# Fitting a minibinder to ribonuclease P protein subunit p14

A tryptophan presents its broad ring from a helix of ribonuclease P protein subunit p14, the amniote protein that is our target. Around it lie leucines, a serine, a threonine and neighboring strands.

Target sequence: MPAPSATYERVVYKNPSEHHYMKVCLEFQEHSTGLTAAQFKQLLVLALKDLFGEVGAALPLDVLTYEEKSLSAILRIGSSGLAKLWSSLTLLGSYKGKKCAFRVIQVSPFLLALSGNSRELVLD

Starting minibinder, 65 residues: GGSEEEFEERLFDILYRIQALRAQEGRSIFSEEFEELKRELRRLIREDRRRQARRRARERRRRHH

A model of the two together, with the target as the first chain:
Amino acid sequence: MPAPSATYERVVYKNPSEHHYMKVCLEFQEHSTGLTAAQFKQLLVLALKDLFGEVGAALPLDVLTYEEKSLSAILRIGSSGLAKLWSSLTLLGSYKGKKCAFRVIQVSPFLLALSGNSRELVLD
Amino acid sequence: GGSEEEFEERLFDILYRIQALRAQEGRSIFSEEFEELKRELRRLIREDRRRQARRRARERRRRHH
């Protein structure tokens, strides 16, 4: 018989994950503007600060990857900060006077789930 | 506690609903439907912040020193 295919993510984890990962992109309503990696990170921190003050600004947030052409990134946040980060991204509505919004593509406690690598998740 | 878990549960419910709508092909992420959900999200966060402020005020009043 082949190896078991089922993933029991809830059963496998006896302890909550320390981190969550988010794949996101920033979309502009009319015409886009470029952001450097530093500007992208600053936008995230300011969005957190605007909604949650210094508590939000102090959350340990990492931008693991950033692609300037698509304005997309993979973010890492401590699991206790996920709700705040996600809310702040969702409620962001403008950058430098231009209407924009984040599209949250995927949220997972596993970085590799965001890659979609079927060899690591496959049980077909 | 329990009220904090309830607050996060309600937050995640709204967030997942917004994510699901934004994943629909052809739907603008700037539509009015998103604005209604975003207003509800803001309302929930504001209520939680007021609740936390009241709890902190009660704790300060109970101190002897």
């Amino acid at each position: 018989m082949p190896a078991p295919s089922a993933t029991y993510e809830r059963v496998v984890y006896k302890n909550p994950s320390e981190h969550h990962y988010m794949k996101v992109c920033l979309e502009f309503q009319e015409h886009s503007t470029g952001l450097t990696a530093a500007q992208f990170k600053q936008l995230l921190v300011l969005a957190l600060k605007d909604l949650f003050g210094e508590v939000g600004a102090a959350l340990p947030l990492d931008v693991l990857t950033y692609e300037e052409k698509s304005l997309s990134a993979i973010l890492r946040i401590g699991s206790s900060g996920l709700a705040k980060l996600w809310s702040s991204l969702t409620l962001l509505g403008s950058y430098k006077g231009k209407k924009c919004a984040f599209r949250v593509i995927q949220v997972s406690p596993f970085l590799l789930a965001l890659s979609g690598n079927s060899r690591e998740l496959v049980l077909d | 506690g329990g009220s904090e878990e309830e607050f996060e549960e309600r937050l995640f419910d709204i967030l997942y609903r917004i994510q699901a709508l934004r994943a629909q092909e052809g739907r603008s992420i700037f539509s009015e439907e998103f604005e209604e959900l975003k207003r509800e999200l803001r309302r929930l966060i504001r209520e939680d912040r007021r609740r936390q402020a009241r709890r902190r005020a009660r704790e300060r009043r109970r101190r002897h020193h």

Every structure and every verdict on binding here is computed rather than measured.

The binder's first helix lies against that tryptophan, target Trp86. Its loop rests on the target's strands near Ala101, and its second helix covers target Leu51, Phe52 and Leu91. Each round applies one or more swaps to the best design so far.

## 1. Lys38 to Met

With Lys38 to Met, the binder is predicted to rank alongside the starting design. This second-helix lysine rests against target Leu91. Methionine keeps that contact and adds target Thr90, while binder Leu41 loses target Ser87. The charge seems dispensable, but the swap is not kept.

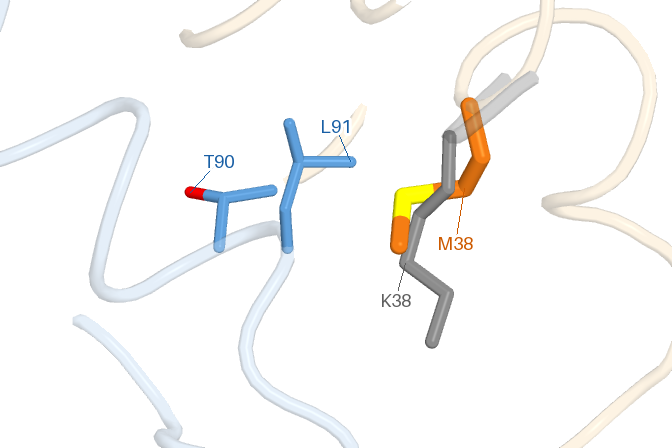
Lys38 to Met, with the old side chain in gray, the new one in orange, and target Thr90 and Leu91 in blue. Throughout, dashed lines are the polar contacts of just the one model drawn; the discussion ignores those that don't recur across predictions.

## 2. Leu11 to Glu

In silico, the affinity of the Leu11 to Glu variant is on par with that of the starting design. From the first helix, leucine only grazes target Ala83 and Ser87. Glutamate settles against the alanine and hydrogen bonds to the serine, a gain perhaps offset by the cost of drawing a charge out of water. Leucine stays.

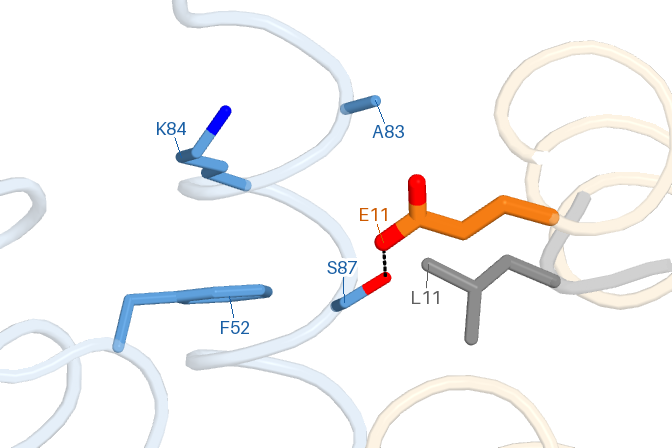
Leu11 to Glu, with target Phe52, Ala83, Lys84 and Ser87.

## 3. Arg49 to Thr

Were the binder to take on Arg49 to Thr, the predicted result would be essentially no change in binding. Arginine reaches from the second helix to hydrogen bond with the backbone of target Leu51, whereas the shorter threonine finds no lasting partner. That bond apparently contributes little. The swap is dropped.

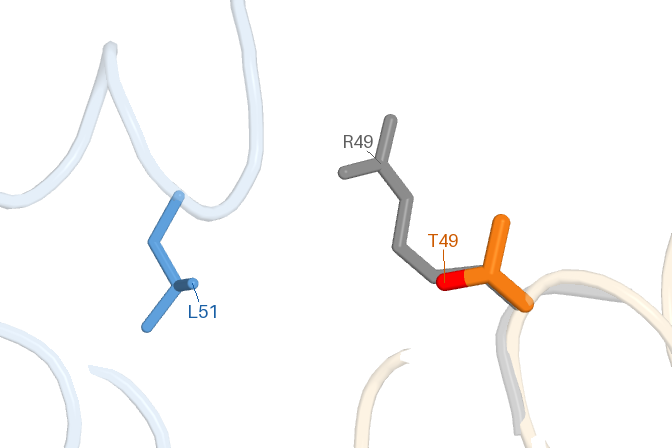
Arg49 to Thr, with target Leu51.

## 4. Gln19 to Asn

With Gln19 to Asn, the binder is expected to rank level with the starting design. This first-helix glutamine touches target Trp86 and hydrogen bonds to the backbone of target Val104. Asparagine, one carbon shorter, keeps the ring contact and gives up the bond at no evident cost. Glutamine remains.

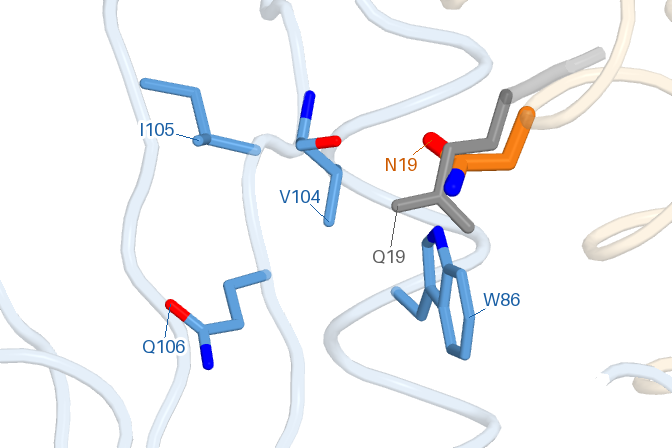
Gln19 to Asn, with target Trp86, Val104, Ile105 and Gln106.

## 5. Leu41 to Ser

The computed affinity of the Leu41 to Ser variant declines sharply relative to the starting design. Leucine, on the second helix, spans target Ser87, Thr90 and Leu91, and serine reaches only the last of these. Although binder Leu11 now meets target Ser87, the small polar replacement probably leaves this patch poorly filled. The swap is rejected.

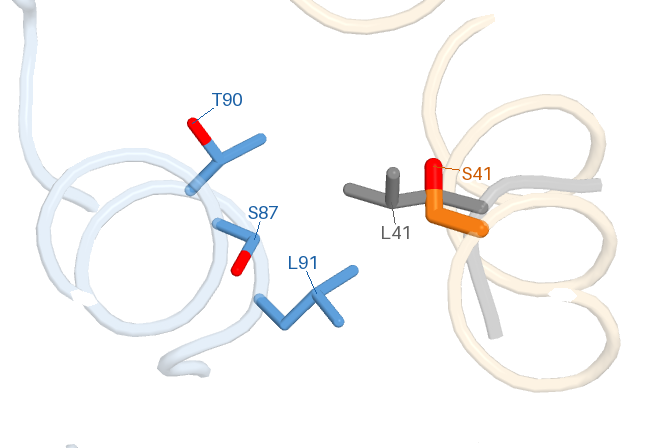
Leu41 to Ser, with target Ser87, Thr90 and Leu91.

## 6. Leu15 to Asp, Gln19 to Trp and Arg49 to Leu

Were the binder to adopt Leu15 to Asp, Gln19 to Trp and Arg49 to Leu, predicted binding would stay about the same. In the first helix, Leu15 lies against target Trp86 and Thr90. Aspartate keeps the ring contact and hydrogen bonds to target Ser87 and Thr90. Binder Trp19 preserves glutamine's contacts and adds target Pro4, while binder Leu49 loses the backbone bond to target Leu51.

Binder Glu4 and Glu8 also form salt bridges with target Lys84. Gains and costs may cancel, and none of the swaps is kept.

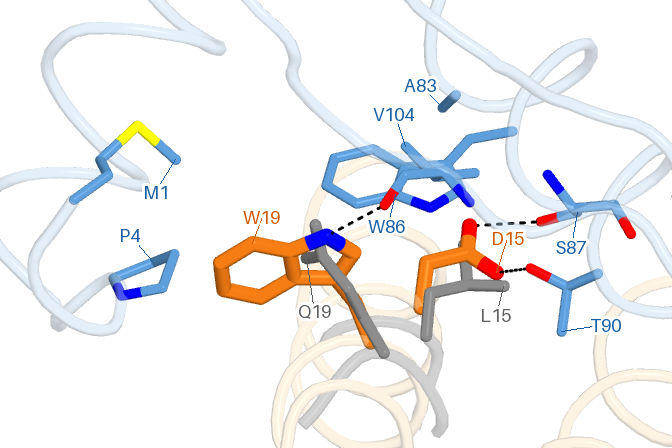
Gln19 to Trp and Leu15 to Asp, with target residues including Pro4, Trp86, Ser87, Thr90 and Val104.

## 7. Leu15 to Lys

With Leu15 to Lys, the binder is predicted to rank below the starting design. Lysine still touches target Trp86 but loses Thr90. Binder Ile18 and Leu41 pick up the tryptophan, yet binder Phe12 comes away from target Leu82, Ala83 and Trp86. A long, positively charged side chain may fit badly here and unsettle its neighbors. The swap is discarded.

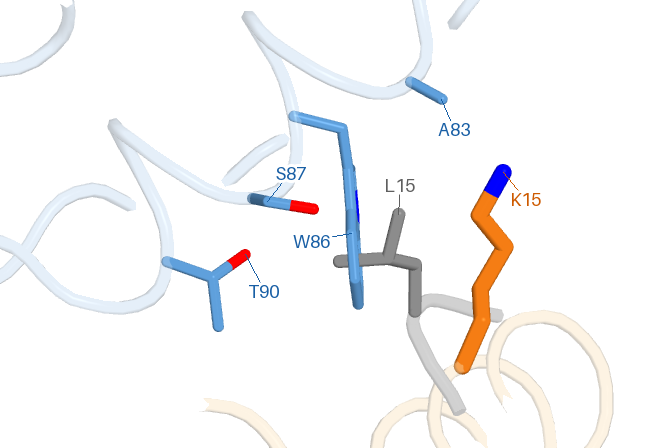
Leu15 to Lys, with target Ala83, Trp86, Ser87 and Thr90.

## 8. Ala23 to Tyr

In silico, the Ala23 to Tyr variant roughly matches the starting design in affinity. Neither side chain holds a contact with the target from this first-helix position, so the added ring seems to go unused. Nearby, binder Arg22 meets the like-charged target Arg103, and binder Ile18 leaves target Thr90. Alanine stays.

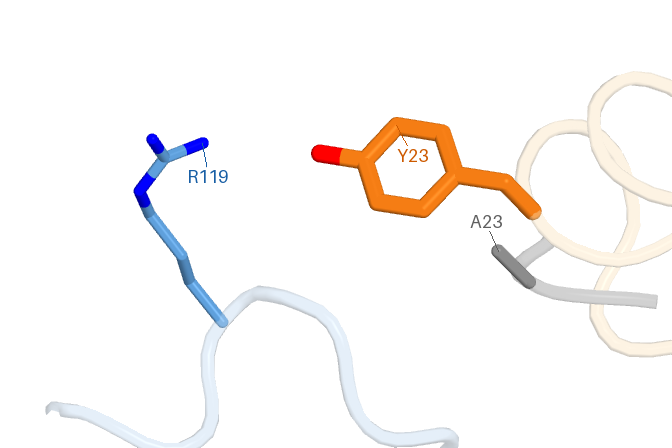
Ala23 to Tyr, with the old binder laid onto the new pose and target Arg119 drawn.

## 9. Phe12 to Ile, Leu15 to Val and Phe30 to Ala

Were the binder to take on Phe12 to Ile, Leu15 to Val and Phe30 to Ala, no real change in binding would be expected. In the first helix, Ile12 keeps target Ala83 and Trp86 but loses Leu82, and binder Val15 trades target Thr90 for Ser87. In the loop, Ala30 gives up phenylalanine's whole patch: target Phe28, Gln29, Lys99, Cys100 and Ala101.

The binder also shifts, bringing its Phe7 to target Phe52 and its Glu4 and Glu8 to target Lys84, which may compensate. The starting design stands.

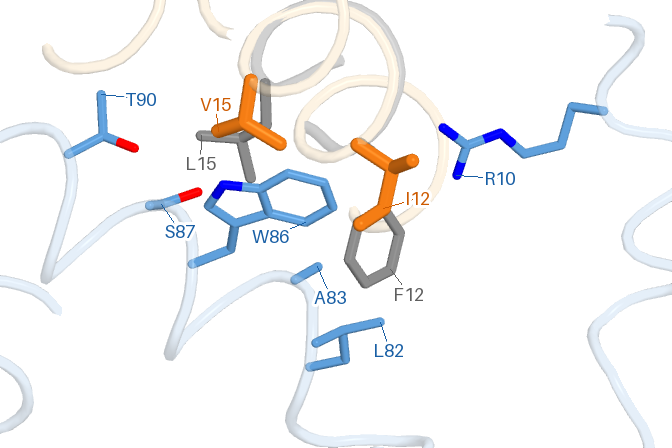
Phe12 to Ile and Leu15 to Val, with the old binder laid onto the new pose, beside target Leu82, Ala83, Trp86, Ser87 and Thr90.

## 10. Leu15 to Asn

With Leu15 to Asn, the binder is predicted to rank above the starting design. Asparagine retains leucine's contact with target Trp86 and adds hydrogen bonds to target Ser87 and Thr90. Binder Glu8 and Leu11 close on target Ala83, though binder Tyr16 leaves the tryptophan.

A compact, neutral amide plausibly suits these hydroxyl groups without burying a charge. Aspartate makes similar bonds in round 6 with no net gain, but it is charged and comes with other swaps. Asn15 is carried forward.

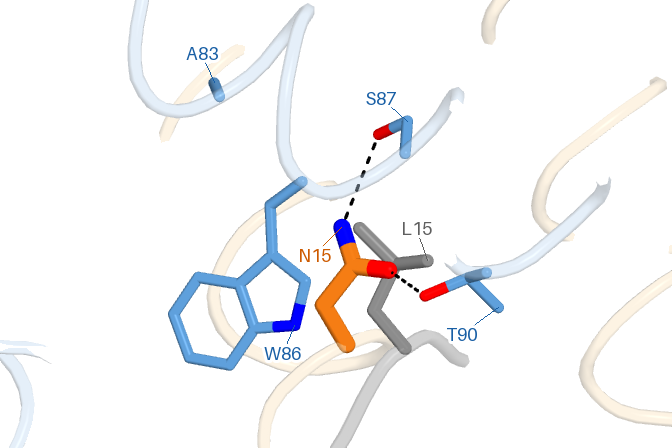
Leu15 to Asn, with target Ala83, Trp86, Ser87 and Thr90.

## 11. Phe12 to Leu

The modelled affinity of the Phe12 to Leu variant is on par with that of the best design so far. Leucine loses target Tyr13 but still covers target Leu82, Ala83 and Trp86, suggesting that this nonpolar patch does not require an aromatic partner. The swap is not adopted in this round.

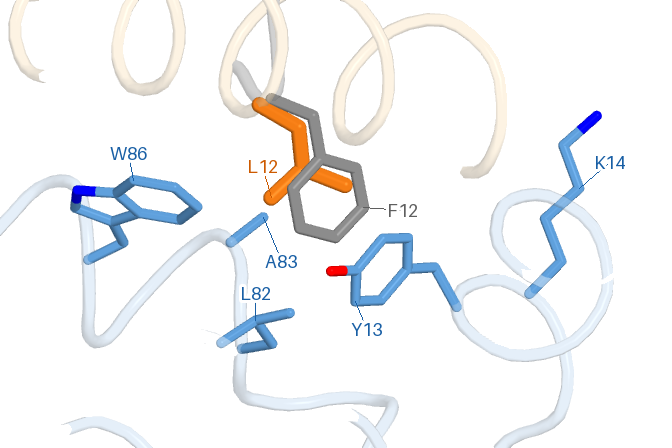
Phe12 to Leu, with target Tyr13, Lys14, Leu82, Ala83 and Trp86.

## 12. Phe12 to Leu, Tyr16 to Arg and Arg22 to Tyr

Were the binder to combine Phe12 to Leu, Tyr16 to Arg and Arg22 to Tyr, the predicted result would be an improvement in binding. All sit in the first helix, where Leu12 behaves as before. Binder Tyr16 leans on target Glu9 and Tyr13, whereas arginine lies against target Trp86. At position 22, tyrosine keeps the backbone's bond to target Arg103, exchanges a bond to the backbone of target Phe102 for one to that of Val104, and nestles against target Arg103 and Val104.

Arginine often pairs well with aromatic rings, and both new pairings are of that kind. Since Leu12 alone makes little difference, the gain probably involves one or both of the other swaps, but neither is isolated. All three are carried forward.

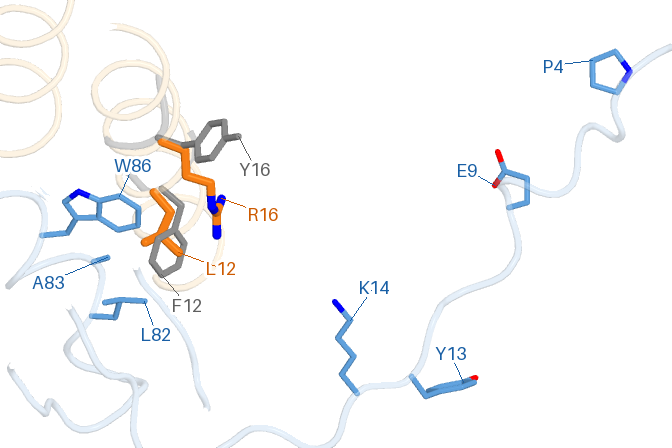
Phe12 to Leu and Tyr16 to Arg, with target residues including Glu9, Tyr13, Leu82, Ala83 and Trp86.

## 13. Leu11 to Val, Gln19 to His and Leu41 to Phe

With Leu11 to Val, Gln19 to His and Leu41 to Phe, the binder is expected to rank alongside the best design so far. Valine keeps target Ala83. Histidine gives up the bond that glutamine now makes to the backbone of target Ile105 and gains one to target Thr90. Phenylalanine covers the same target residues as binder Leu41, consistent with a need for nonpolar bulk there. None is retained.

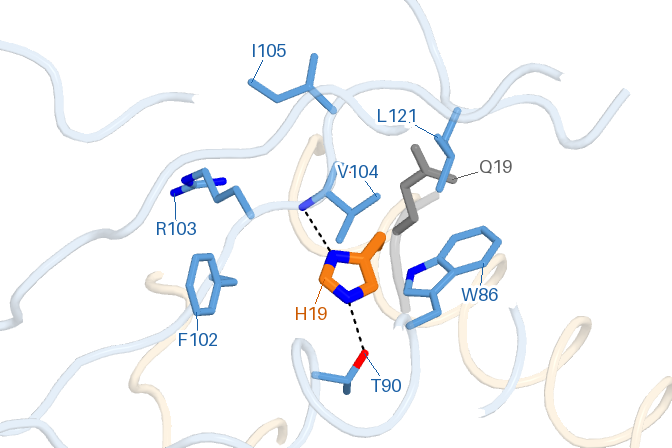
Gln19 to His, with target residues including Trp86, Thr90, Arg103, Val104 and Ile105.

## 14. Phe34 to Tyr

In silico, Phe34 to Tyr leaves affinity level with the best design so far. Neither ring engages the target consistently from this second-helix position, so the added hydroxyl appears to have little to offer. Phenylalanine stays.

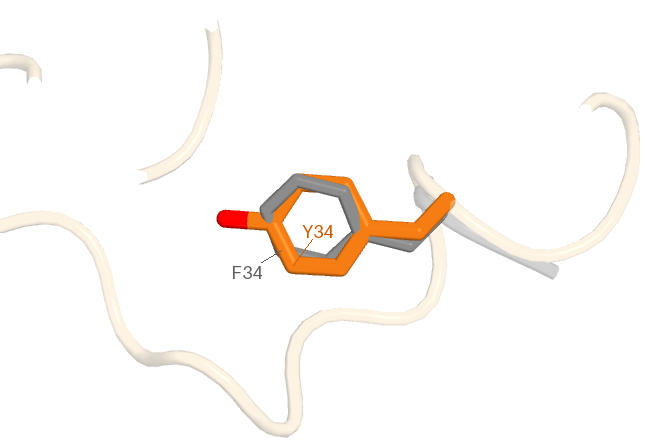
Phe34 to Tyr, with no target residue near enough to draw.

## 15. Glu8 to Asp, Phe34 to Tyr and Gln52 to Glu

Were the binder to take on Glu8 to Asp, Phe34 to Tyr and Gln52 to Glu, computed binding would hardly change. In the first helix, Asp8 preserves the contact with target Ala83 and the salt bridge to target Lys84. In the second, Tyr34 merely brushes target Thr90 and Phe102, and position 52 stays unengaged. Binder Gln19 and Tyr22 lose their bonds to target Val104 without an evident net penalty. The swaps are set aside.

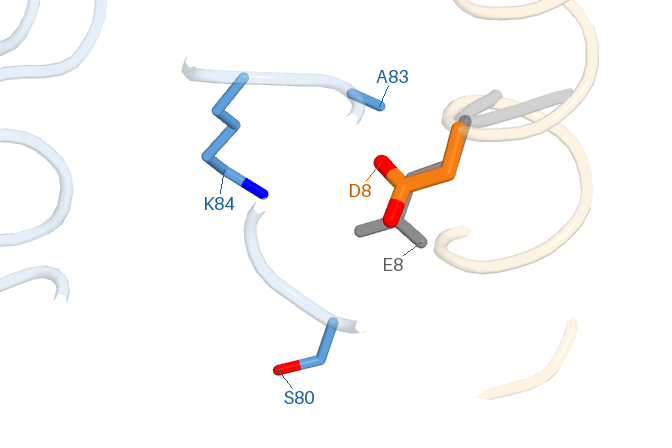
Glu8 to Asp, with target Ser80, Ala83 and Lys84.

## 16. Glu8 to Asp

With Glu8 to Asp alone, the binder is predicted to rank alongside the best design so far. The shorter acid still touches target Ala83, but this time both it and binder Glu4 lose their salt bridges to target Lys84. These charge pairs seem to add little, perhaps because water competes for them. Glutamate remains.

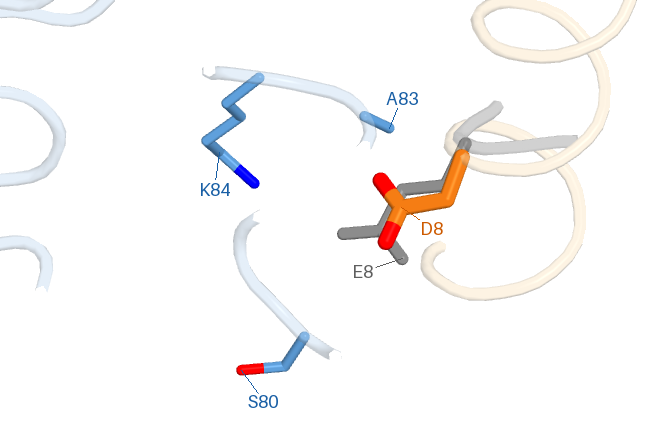
Glu8 to Asp, beside target Ser80, Ala83 and Lys84.

## 17. Glu4 to Met

The computed affinity of the Glu4 to Met variant is comparable to that of the best design so far. Near the start of the first helix, glutamate pairs with target Lys84, while methionine finds no stable contact. Again the salt bridge looks dispensable. The swap is not kept.

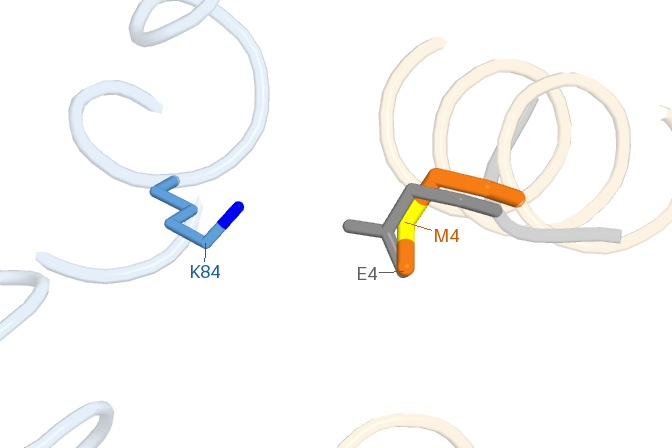
Glu4 to Met, with target Lys84.

## 18. Gln19 to Lys, Ala23 to Thr and Phe34 to Tyr

Were the binder to adopt Gln19 to Lys, Ala23 to Thr and Phe34 to Tyr, predicted binding would be much the same. Lysine loses glutamine's hydrogen bonds to the target backbone but lies along target Trp86, Val104 and Ile105, so its carbon chain may serve well enough. Binder Thr23 and Tyr34, like their predecessors, make no lasting target contact. None is carried forward.

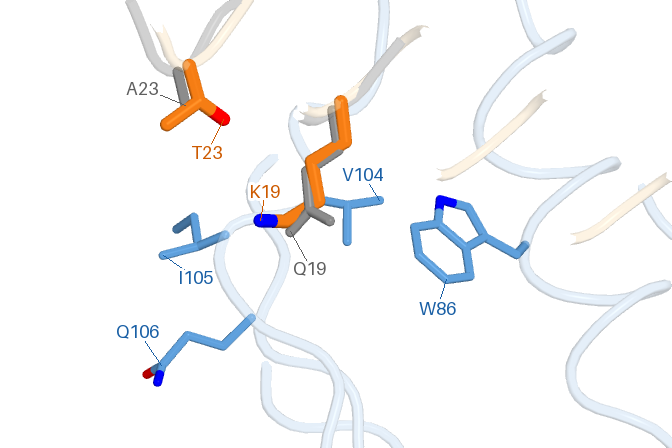
Gln19 to Lys and Ala23 to Thr, with target Trp86, Val104, Ile105 and Gln106.

## What the target wants from a binder

The best design overall comes from round 12 and carries Phe12 to Leu, Leu15 to Asn, Tyr16 to Arg and Arg22 to Tyr. Its predicted binding is far better than that of the start, and its interface is modelled with confidence.

Final sequence: GGSEEEFEERLLDINRRIQALYAQEGRSIFSEEFEELKRELRRLIREDRRRQARRRARERRRRHH

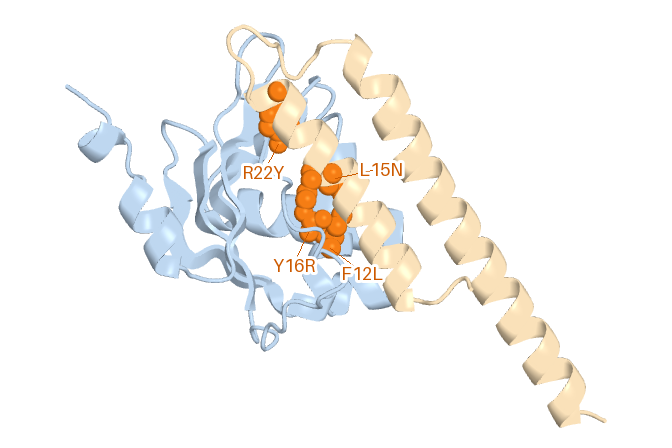
The whole final complex, with the target in pale blue, the binder in pale orange, and side chains that differ from the start as orange spheres.

The predictions favor a binder that matches the mixed chemistry around target Trp86. At binder position 15 they prefer asparagine, which touches the ring while bonding to target Ser87 and Thr90. At position 41 they favor nonpolar bulk over target Ser87, Thr90 and Leu91: leucine serves, and phenylalanine is tolerated alongside other swaps. Binder Leu12, Arg16 and Tyr22 are favored as a set, placing a nonpolar side chain on target Leu82 and Ala83, an arginine on the tryptophan, and an aromatic ring on target Arg103 and Val104.

Binder position 19 accepts varied side chains, the salt bridges to target Lys84 appear optional, and the swaps tried at binder positions 11, 23, 34, 38, 49 and 52 bring no predicted gain. What the predictions argue against is a long, positive lysine at position 15 and, above all, a small, polar serine at position 41.